Engineer: The target is SixA, a putative phosphohistidine phosphatase from Pseudomonas.

Target sequence: MHDSGIYTQWAKGEVMVLIRHAERCDRSHSACLDDPAGITVAGSQMATDVGKGLARLGLENAELLSSPKVRTQQTAHFIFGGPILTQDWLSQCNKGFADAALSHKNSGRNLVLITHSGCIDQLERHFKVAGGERSSAYASALFISVADKGKARILGQMNASVWNHLVSSTGL

Starting minibinder sequence: MSEKEEIEFIMKILRILLRIFREIKEYLREKISESGDKIAEKLYEIVQEMESYVRRILRKLDN

Backbone model:
Amino acid sequence: MHDSGIYTQWAKGEVMVLIRHAERCDRSHSACLDDPAGITVAGSQMATDVGKGLARLGLENAELLSSPKVRTQQTAHFIFGGPILTQDWLSQCNKGFADAALSHKNSGRNLVLITHSGCIDQLERHFKVAGGERSSAYASALFISVADKGKARILGQMNASVWNHLVSSTGL
Amino acid sequence: MSEKEEIEFIMKILRILLRIFREIKEYLREKISESGDKIAEKLYEIVQEMESYVRRILRKLDN
Repeated sequence: MHDSGIYTQWAKGEVMVLIRHAERCDRSHSACLDDPAGITVAGSQMATDVGKGLARLGLENAELLSSPKVRTQQTAHFIFGGPILTQDWLSQCNKGFADAALSHKNSGRNLVLITHSGCIDQLERHFKVAGGERSSAYASALFISVADKGKARILGQMNASVWNHLVSSTGL
Repeated sequence: MSEKEEIEFIMKILRILLRIFREIKEYLREKISESGDKIAEKLYEIVQEMESYVRRILRKLDN
């Protein structure tokens, strides 16, 4: 991933970020944070780390939305440190998802979406990523440039741990 | 075995398959790079299709 591309586009409000929820409790042996439908304790730490990375980019010019599921709302809580608006379409991982996400992006304002792996897959399909290459880890972030709707493109994808190390290095 | 435990077991096996597929792709990529081996190219495409199918199942189990 080219770091200078993300920073430049972010400063212009031209980035959409899709973040998969952190490790879900009902698919893990790891300790639950509290709700079985939510995330694990380890997941909450990963979400906190993502939040530290996003804070270094700056959130003043960003719209923040989450899927209404417990696991996505909990992830958003640890990323942002407070409540954010939910949107039902962020849990509806069908062929209409990519168009919904792209149409929701406002010019000059970044968009951060907490969602699910199936929804991220729909967006990657829209950009013609091959099926064997479409994947998203818990708490990973997919960065999309939306400078011109006819020229929207994937900038790259980062895991939570790489995100913190990458941001600390200049010119990556 | 509970439903949660069955799902976790299935997911574990599918992730092992993805690791195996990655190793096979690395080997095939080297053969393609060394000689343009056409059989290796076709096998690479087949492994990518299998990865796609496995990833689709994982997304359904672990959305």

Analyst: Every structure and binding outcome here is a computed estimate, and none has been measured.

Engineer: Does a mutant with Lys4Tyr and Met11Lys bind more tightly than the starting design?

Analyst: No, predicted binding is far weaker. In the binder's first helix, Lys4 rests against target Asp26 and hydrogen-bonds to the backbone of target Ser28, while Met11 lies against target Arg27. The mutant has no reliable pose. A lysine at 11 might repel that arginine, but either swap could be responsible. The starting design remains the incumbent.

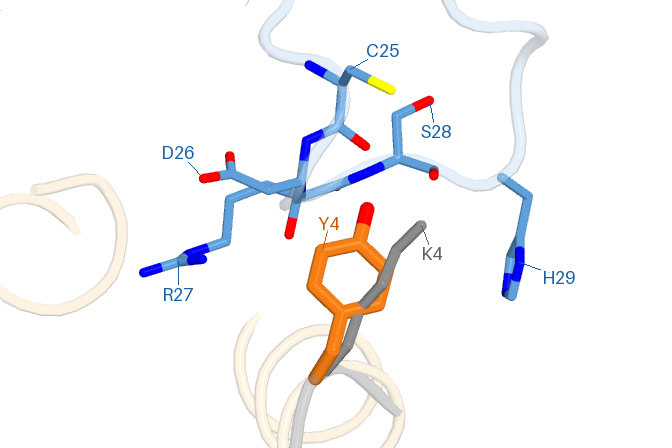
Lys4Tyr overlaid on the earlier pose near target Asp26 and Ser28, with the old side chain gray, the new one orange and target residues blue. The close-ups each come from a single predicted structure, whose polar contacts are dashed; some don't hold up in repeat predictions, and the text doesn't count them.

Engineer: I'm thinking about Arg59Lys with Leu61Trp. Worth it?

Analyst: Probably not; binding is predicted to fall steeply. Arg59, in the binder's second helix, forms a salt bridge with target Asp121 and hydrogen-bonds to the backbone of target Arg134. Leu61 bonds to target Arg27 through its backbone. Lysine offers fewer hydrogen-bonding groups and tryptophan adds bulk, but without a trustworthy pose these are only possible causes.

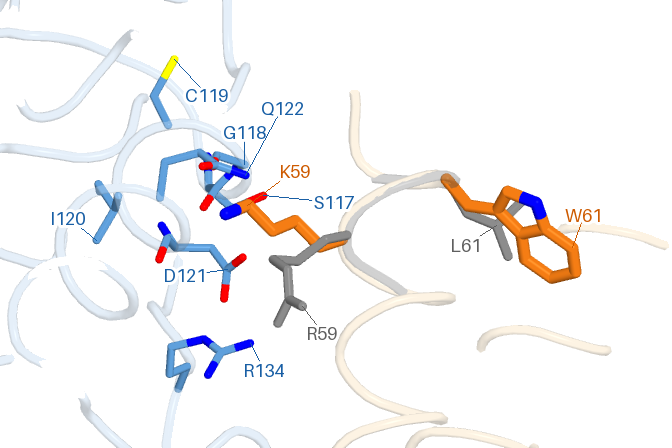
Arg59Lys and Leu61Trp overlaid on the earlier pose, with target Ser117, Asp121 and Arg134.

Engineer: What does Met11Ile alone do to the strength of the complex?

Analyst: Nothing notable is predicted. Methionine lies against target Arg27, whereas the shorter, branched isoleucine only grazes it. Close packing there seems dispensable, at least with a hydrophobic replacement. The incumbent keeps Met11.

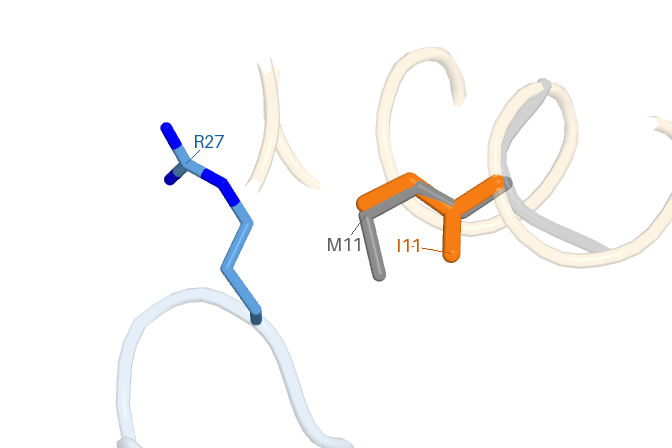
Met11Ile beside target Arg27.

Engineer: Do Met11Gln and Glu51Lys reduce the binder's hold on the target?

Analyst: Yes, the predicted hold is greatly reduced, and no dependable pose emerges. One swap puts a polar group where Met11 meets target Arg27. The other reverses a charge in the second helix, where Glu51 brushes target Gly132. Position 11 may prefer a hydrophobic residue, though both of its polar replacements come with another swap.

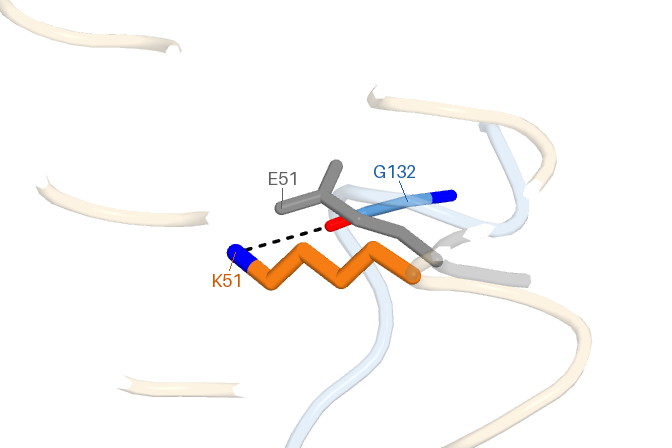
Glu51Lys beside target Gly132.

Engineer: Should Lys4Tyr with Arg55His go into the affinity-maturation round?

Analyst: No; the pair is predicted to undermine binding. Lys4 again gives up a charged side chain beside target Asp26. Arg55, in the second helix, hydrogen-bonds to the backbone of target Gly132 and leans on target Ser135, a reach histidine may lack. The mutant's placement is too uncertain to tell which contacts survive.

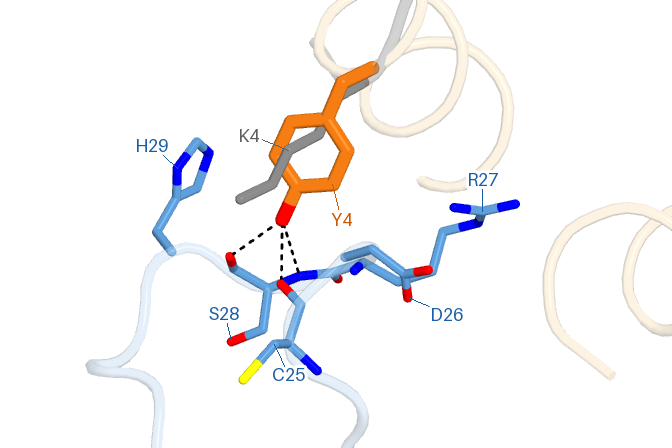
Lys4Tyr near target Asp26, Arg27 and Ser28.

Engineer: Say we engineer in Glu51Gln. Gain, loss, or no real change?

Analyst: A predicted gain. Glutamate only skims target Gly132, while glutamine settles against it. The two are similar in size, so a neutral amide may simply sit more comfortably there, next to the acidic target Glu133. This mutant becomes the incumbent.

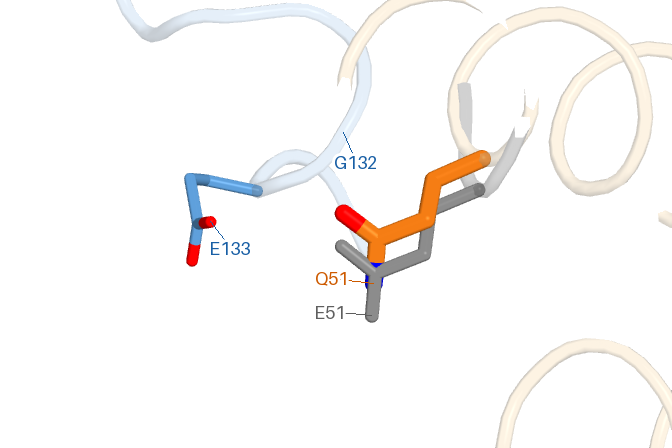
Glu51Gln beside target Gly132 and Glu133.

Engineer: Does adding Glu8Gly and Asp62Glu give tighter binding than the incumbent?

Analyst: No, modelled binding is much weaker, with no credible pose. Glu8, in the first helix, lies along target Arg27, Ser28 and His29, hydrogen-bonding to the last two. Asp62, in the binder's tail, makes salt bridges with target Arg20 and Arg24 and a hydrogen bond with target Tyr138. Glycine removes a whole side chain, and glutamate's extra carbon could misplace the charge. Either might explain the drop.

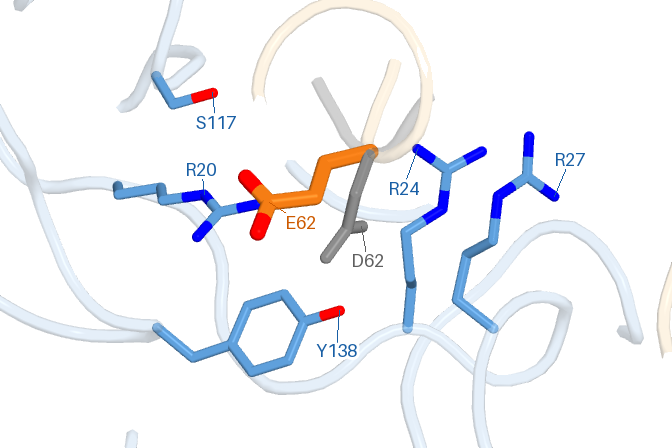
Asp62Glu overlaid on the earlier pose, among target Arg20, Arg24, Arg27 and Tyr138.

Engineer: How about Tyr44Phe with Gln48Asn? Worth it?

Analyst: Probably, yes. A gain in binding is predicted. Both sit in the second helix. Position 44 has no lasting target contact with either ring. Gln48 lightly touches target Ala130, Gly132 and Glu133, and asparagine adds only a glancing contact with target Gly131. That hardly explains the gain, but both swaps join the incumbent.

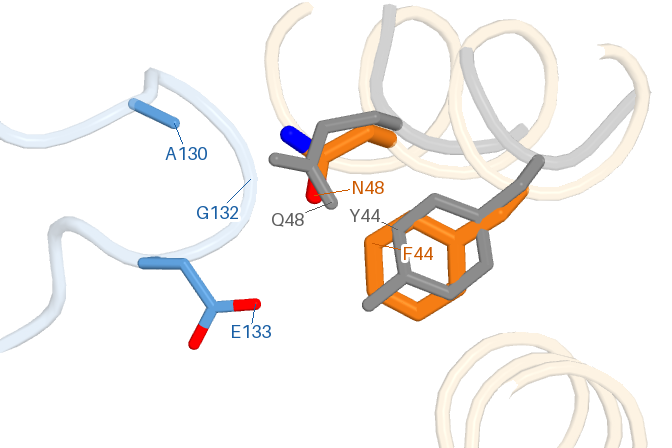
Gln48Asn and Tyr44Phe, with target Ala130, Gly132 and Glu133.

Engineer: What do Glu26Asn and Asn63Pro do to the complex?

Analyst: They weaken it sharply in the prediction, leaving no reliable pose. The binder's Glu26, in the first helix, has no steady target partner. Its last residue, Asn63, rests on target His116 and hydrogen-bonds with target His21, Ser117 and Gly118. Proline lacks both the side-chain amide and the backbone NH, but this pair cannot show whether that causes the loss.

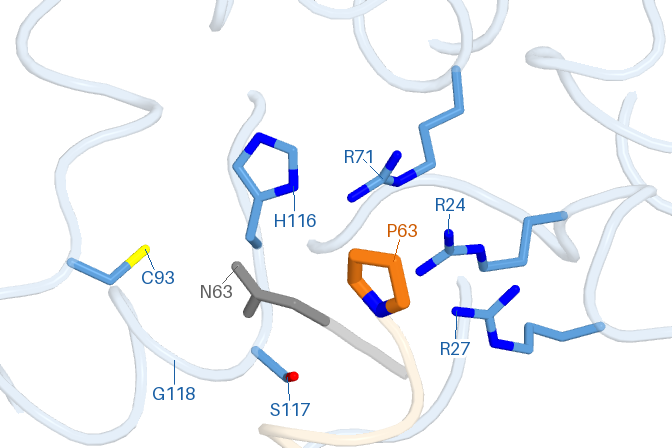
Asn63Pro overlaid on the earlier pose, near target His116, Ser117 and Gly118.

Engineer: Do Lys4Arg and Lys25Met loosen the hold?

Analyst: Yes, the computed hold is far looser. In the incumbent, Lys4 hydrogen-bonds to the backbones of target Cys25 and Ser28. The binder's Lys25, further along the first helix, forms a salt bridge with target Glu133. Arginine keeps the charge at 4 but changes its shape, and methionine cannot make the bridge. The mutant has no convincing pose to help separate these effects.

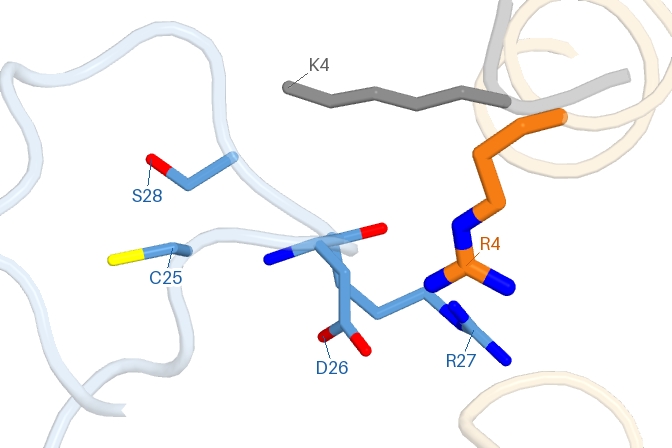
Lys4Arg overlaid on the earlier pose, beside target Cys25, Asp26 and Ser28.

Engineer: Should Ile7Leu with Lys25His go into the maturation round?

Analyst: No; predicted binding declines. Ile7, in the first helix, nestles against target Arg27, which leucine scarcely reaches. Histidine at 25, shorter and mostly uncharged, trades the salt bridge to target Glu133 for a faint touch. Both contacts thin out, so either could contribute.

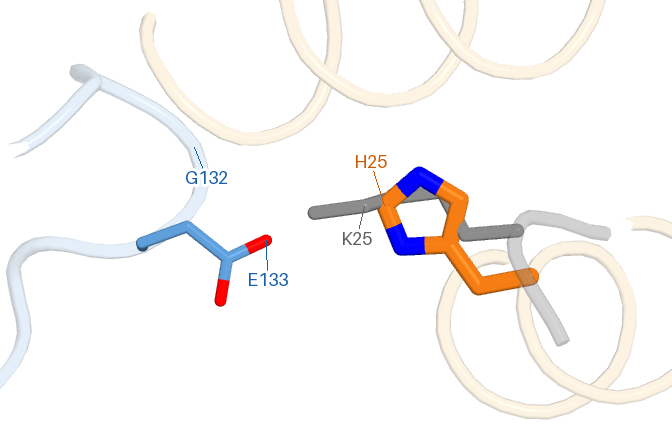
Lys25His near target Gly132 and Glu133.

Engineer: Suppose we put in Glu5Asp and Arg55Lys. Gain, loss, or no real change?

Analyst: A gain, as modelled. Glu5, in the first helix, has no steady contact, but aspartate hydrogen-bonds to target His29. Lysine at 55 keeps the bond to the target's Gly132 backbone, adds one to its Arg134 backbone, and rests on Arg134 instead of Ser135. Its amine plausibly suits those backbone oxygens. Binder Asn63 loses its backbone-to-backbone bond with target Ser117. Neither swap can take sole credit, and both are carried forward.

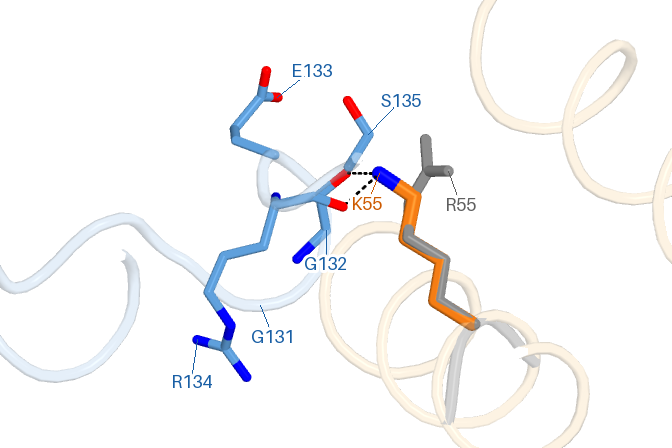
Arg55Lys beside target Gly132, Arg134 and Ser135.

Engineer: Does a mutant with Arg22Gln and Asn63Pro bind more tightly than this incumbent?

Analyst: No, it is predicted to bind far more weakly, and its pose is unresolved. Binder Arg22, in the first helix, makes no regular target contact, while Asn63 still engages target His21, His116, Ser117 and Gly118. Proline is common to two large losses, but the accompanying swaps could also matter, perhaps through the binder's fold.

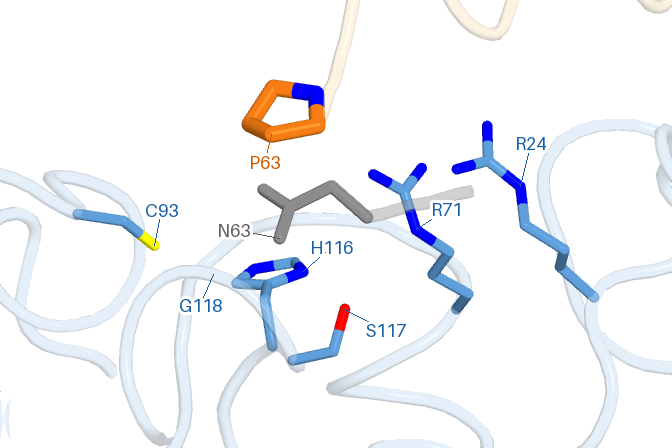
Asn63Pro near target His116, Ser117 and Gly118.

Engineer: I'm considering Glu8Ile with Ser52Gly. Worth it?

Analyst: Probably, yes; stronger binding is expected. Isoleucine gives up glutamate's hydrogen bonds but still lies along target Arg27, Ser28 and His29, so covering that loop may matter more than bonding to it. In the second helix, Ser52 presses on target Gly131, whereas glycine only brushes target Gly131 and Gly132.

Elsewhere, binder Asn48 gains a backbone-to-backbone bond with target Gly132, and the backbone of binder Asn63 gains bonds to target Arg24 and Arg71. The binder may be seating differently, through either swap. Both enter the incumbent.

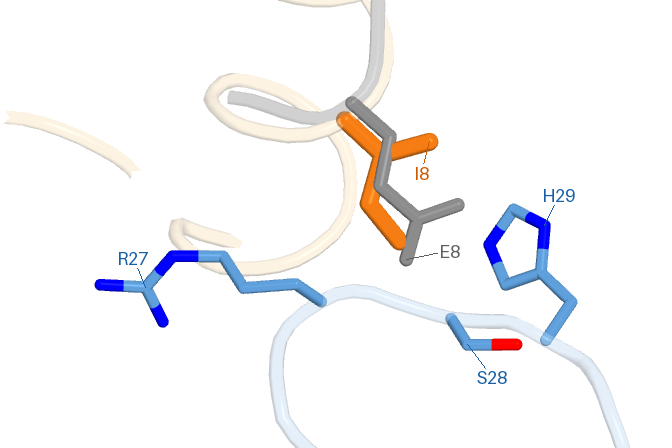
Glu8Ile against target Arg27, Ser28 and His29.

Engineer: What does Arg19Asn do to the strength of the complex?

Analyst: Nothing notable in the prediction. Neither residue at this first-helix position keeps contact with the target, which probably explains it. The incumbent retains Arg19.

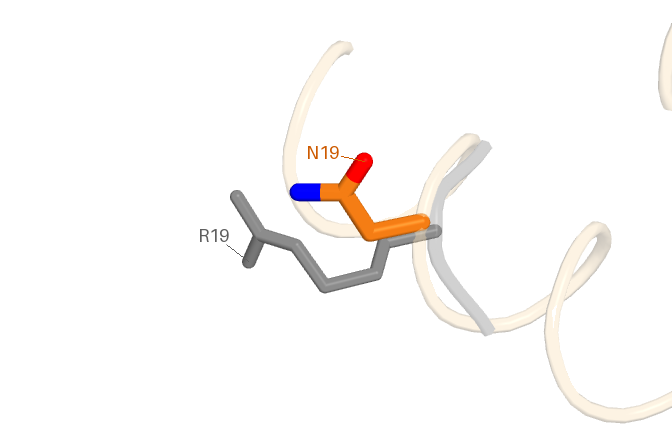
Arg19Asn, with no target residue close enough to be drawn.

Engineer: Do Asn48Asp and Glu49Lys reduce the hold?

Analyst: No, the predicted hold becomes firmer. Asn48 rests on target Gly132 and bonds to it backbone to backbone; aspartate instead uses its side chain to bond to that backbone. Position 49 has no steady target contact either way. Asp48 also sits near the like-charged target Glu133, and binder Arg56 now approaches target Arg125, so the contacts do not readily explain the gain. Both swaps stay.

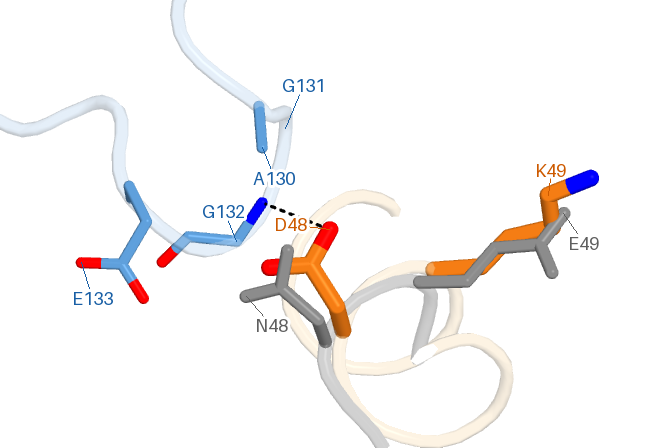
Asn48Asp and Glu49Lys, with target Gly131, Gly132 and Glu133.

Engineer: Say we engineer in Asn63Pro alone. Gain, loss, or no real change?

Analyst: No real change is predicted. Proline keeps the backbone bonds to target Arg24 and Arg71 but loses the contacts with target His21, His116, Ser117 and Gly118. Binder Lys55 also stops packing against target Gly132. The asparagine side chain therefore seems dispensable here. The earlier losses with proline may reflect the partner swaps, or designs that lacked those bonds to the arginines. The incumbent keeps Asn63.

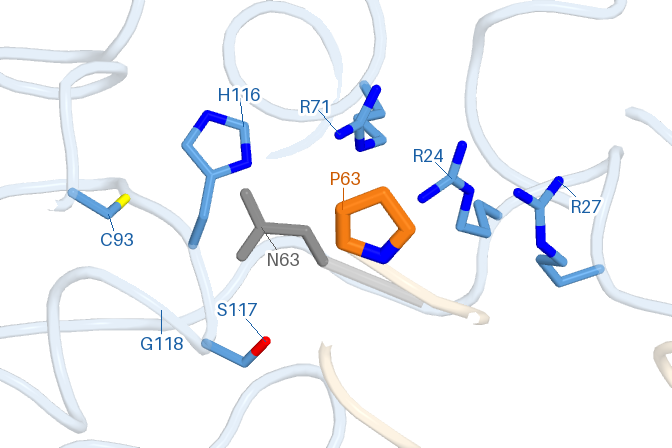
Asn63Pro among target Arg24, Arg71, His116 and Ser117.

Engineer: Which design comes out best overall?

Analyst: The incumbent, which has a confidently modelled interface and is predicted to bind far better than the start. Relative to that start, it carries Glu5Asp, Glu8Ile, Tyr44Phe, Gln48Asp, Glu49Lys, Glu51Gln, Ser52Gly and Arg55Lys.

Final sequence: MSEKDEIIFIMKILRILLRIFREIKEYLREKISESGDKIAEKLFEIVDKMQGYVKRILRKLDN

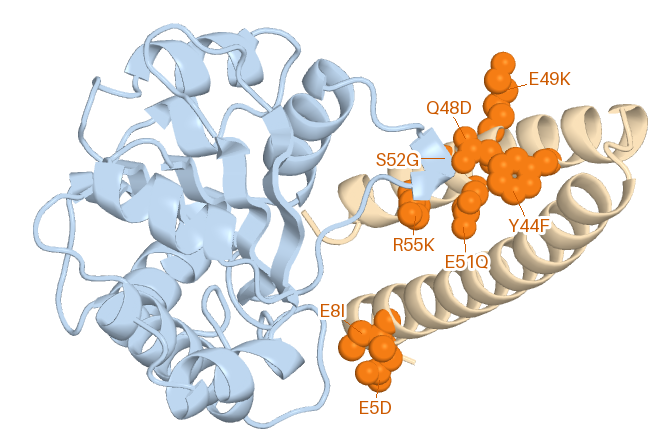
The whole final complex, with the target pale blue, the binder pale orange and side chains that differ from the start as orange spheres.

Engineer: So what does this target want from a binder?

Analyst: The predictions favor contact in three areas. Along the target loop from Cys25 to His29, they favor the binder's Lys4 and Asp5 for hydrogen bonds, and hydrophobic side chains at 7, 8 and 11 against target Arg27.

Along the target stretch from Gly131 to Arg134, they favor a neutral glutamine at binder position 51, the only gain traced to a single swap. The best design also has Asp48 and Lys55 bonding to the target's backbone, a small Gly52, and Lys25 pairing with target Glu133.

At the binder's far end, they favor keeping Arg59 opposite target Asp121, the short acidic Asp62 at target Arg20 and Tyr138, and a terminal backbone that reaches target Arg24 and Arg71.

The predictions argue against replacing Lys4, Lys25, Arg59 or Asp62, and against polar residues at 11, glycine at 8, histidine at 55 or tryptophan at 61. Each of those warnings comes from paired swaps, so none is established alone.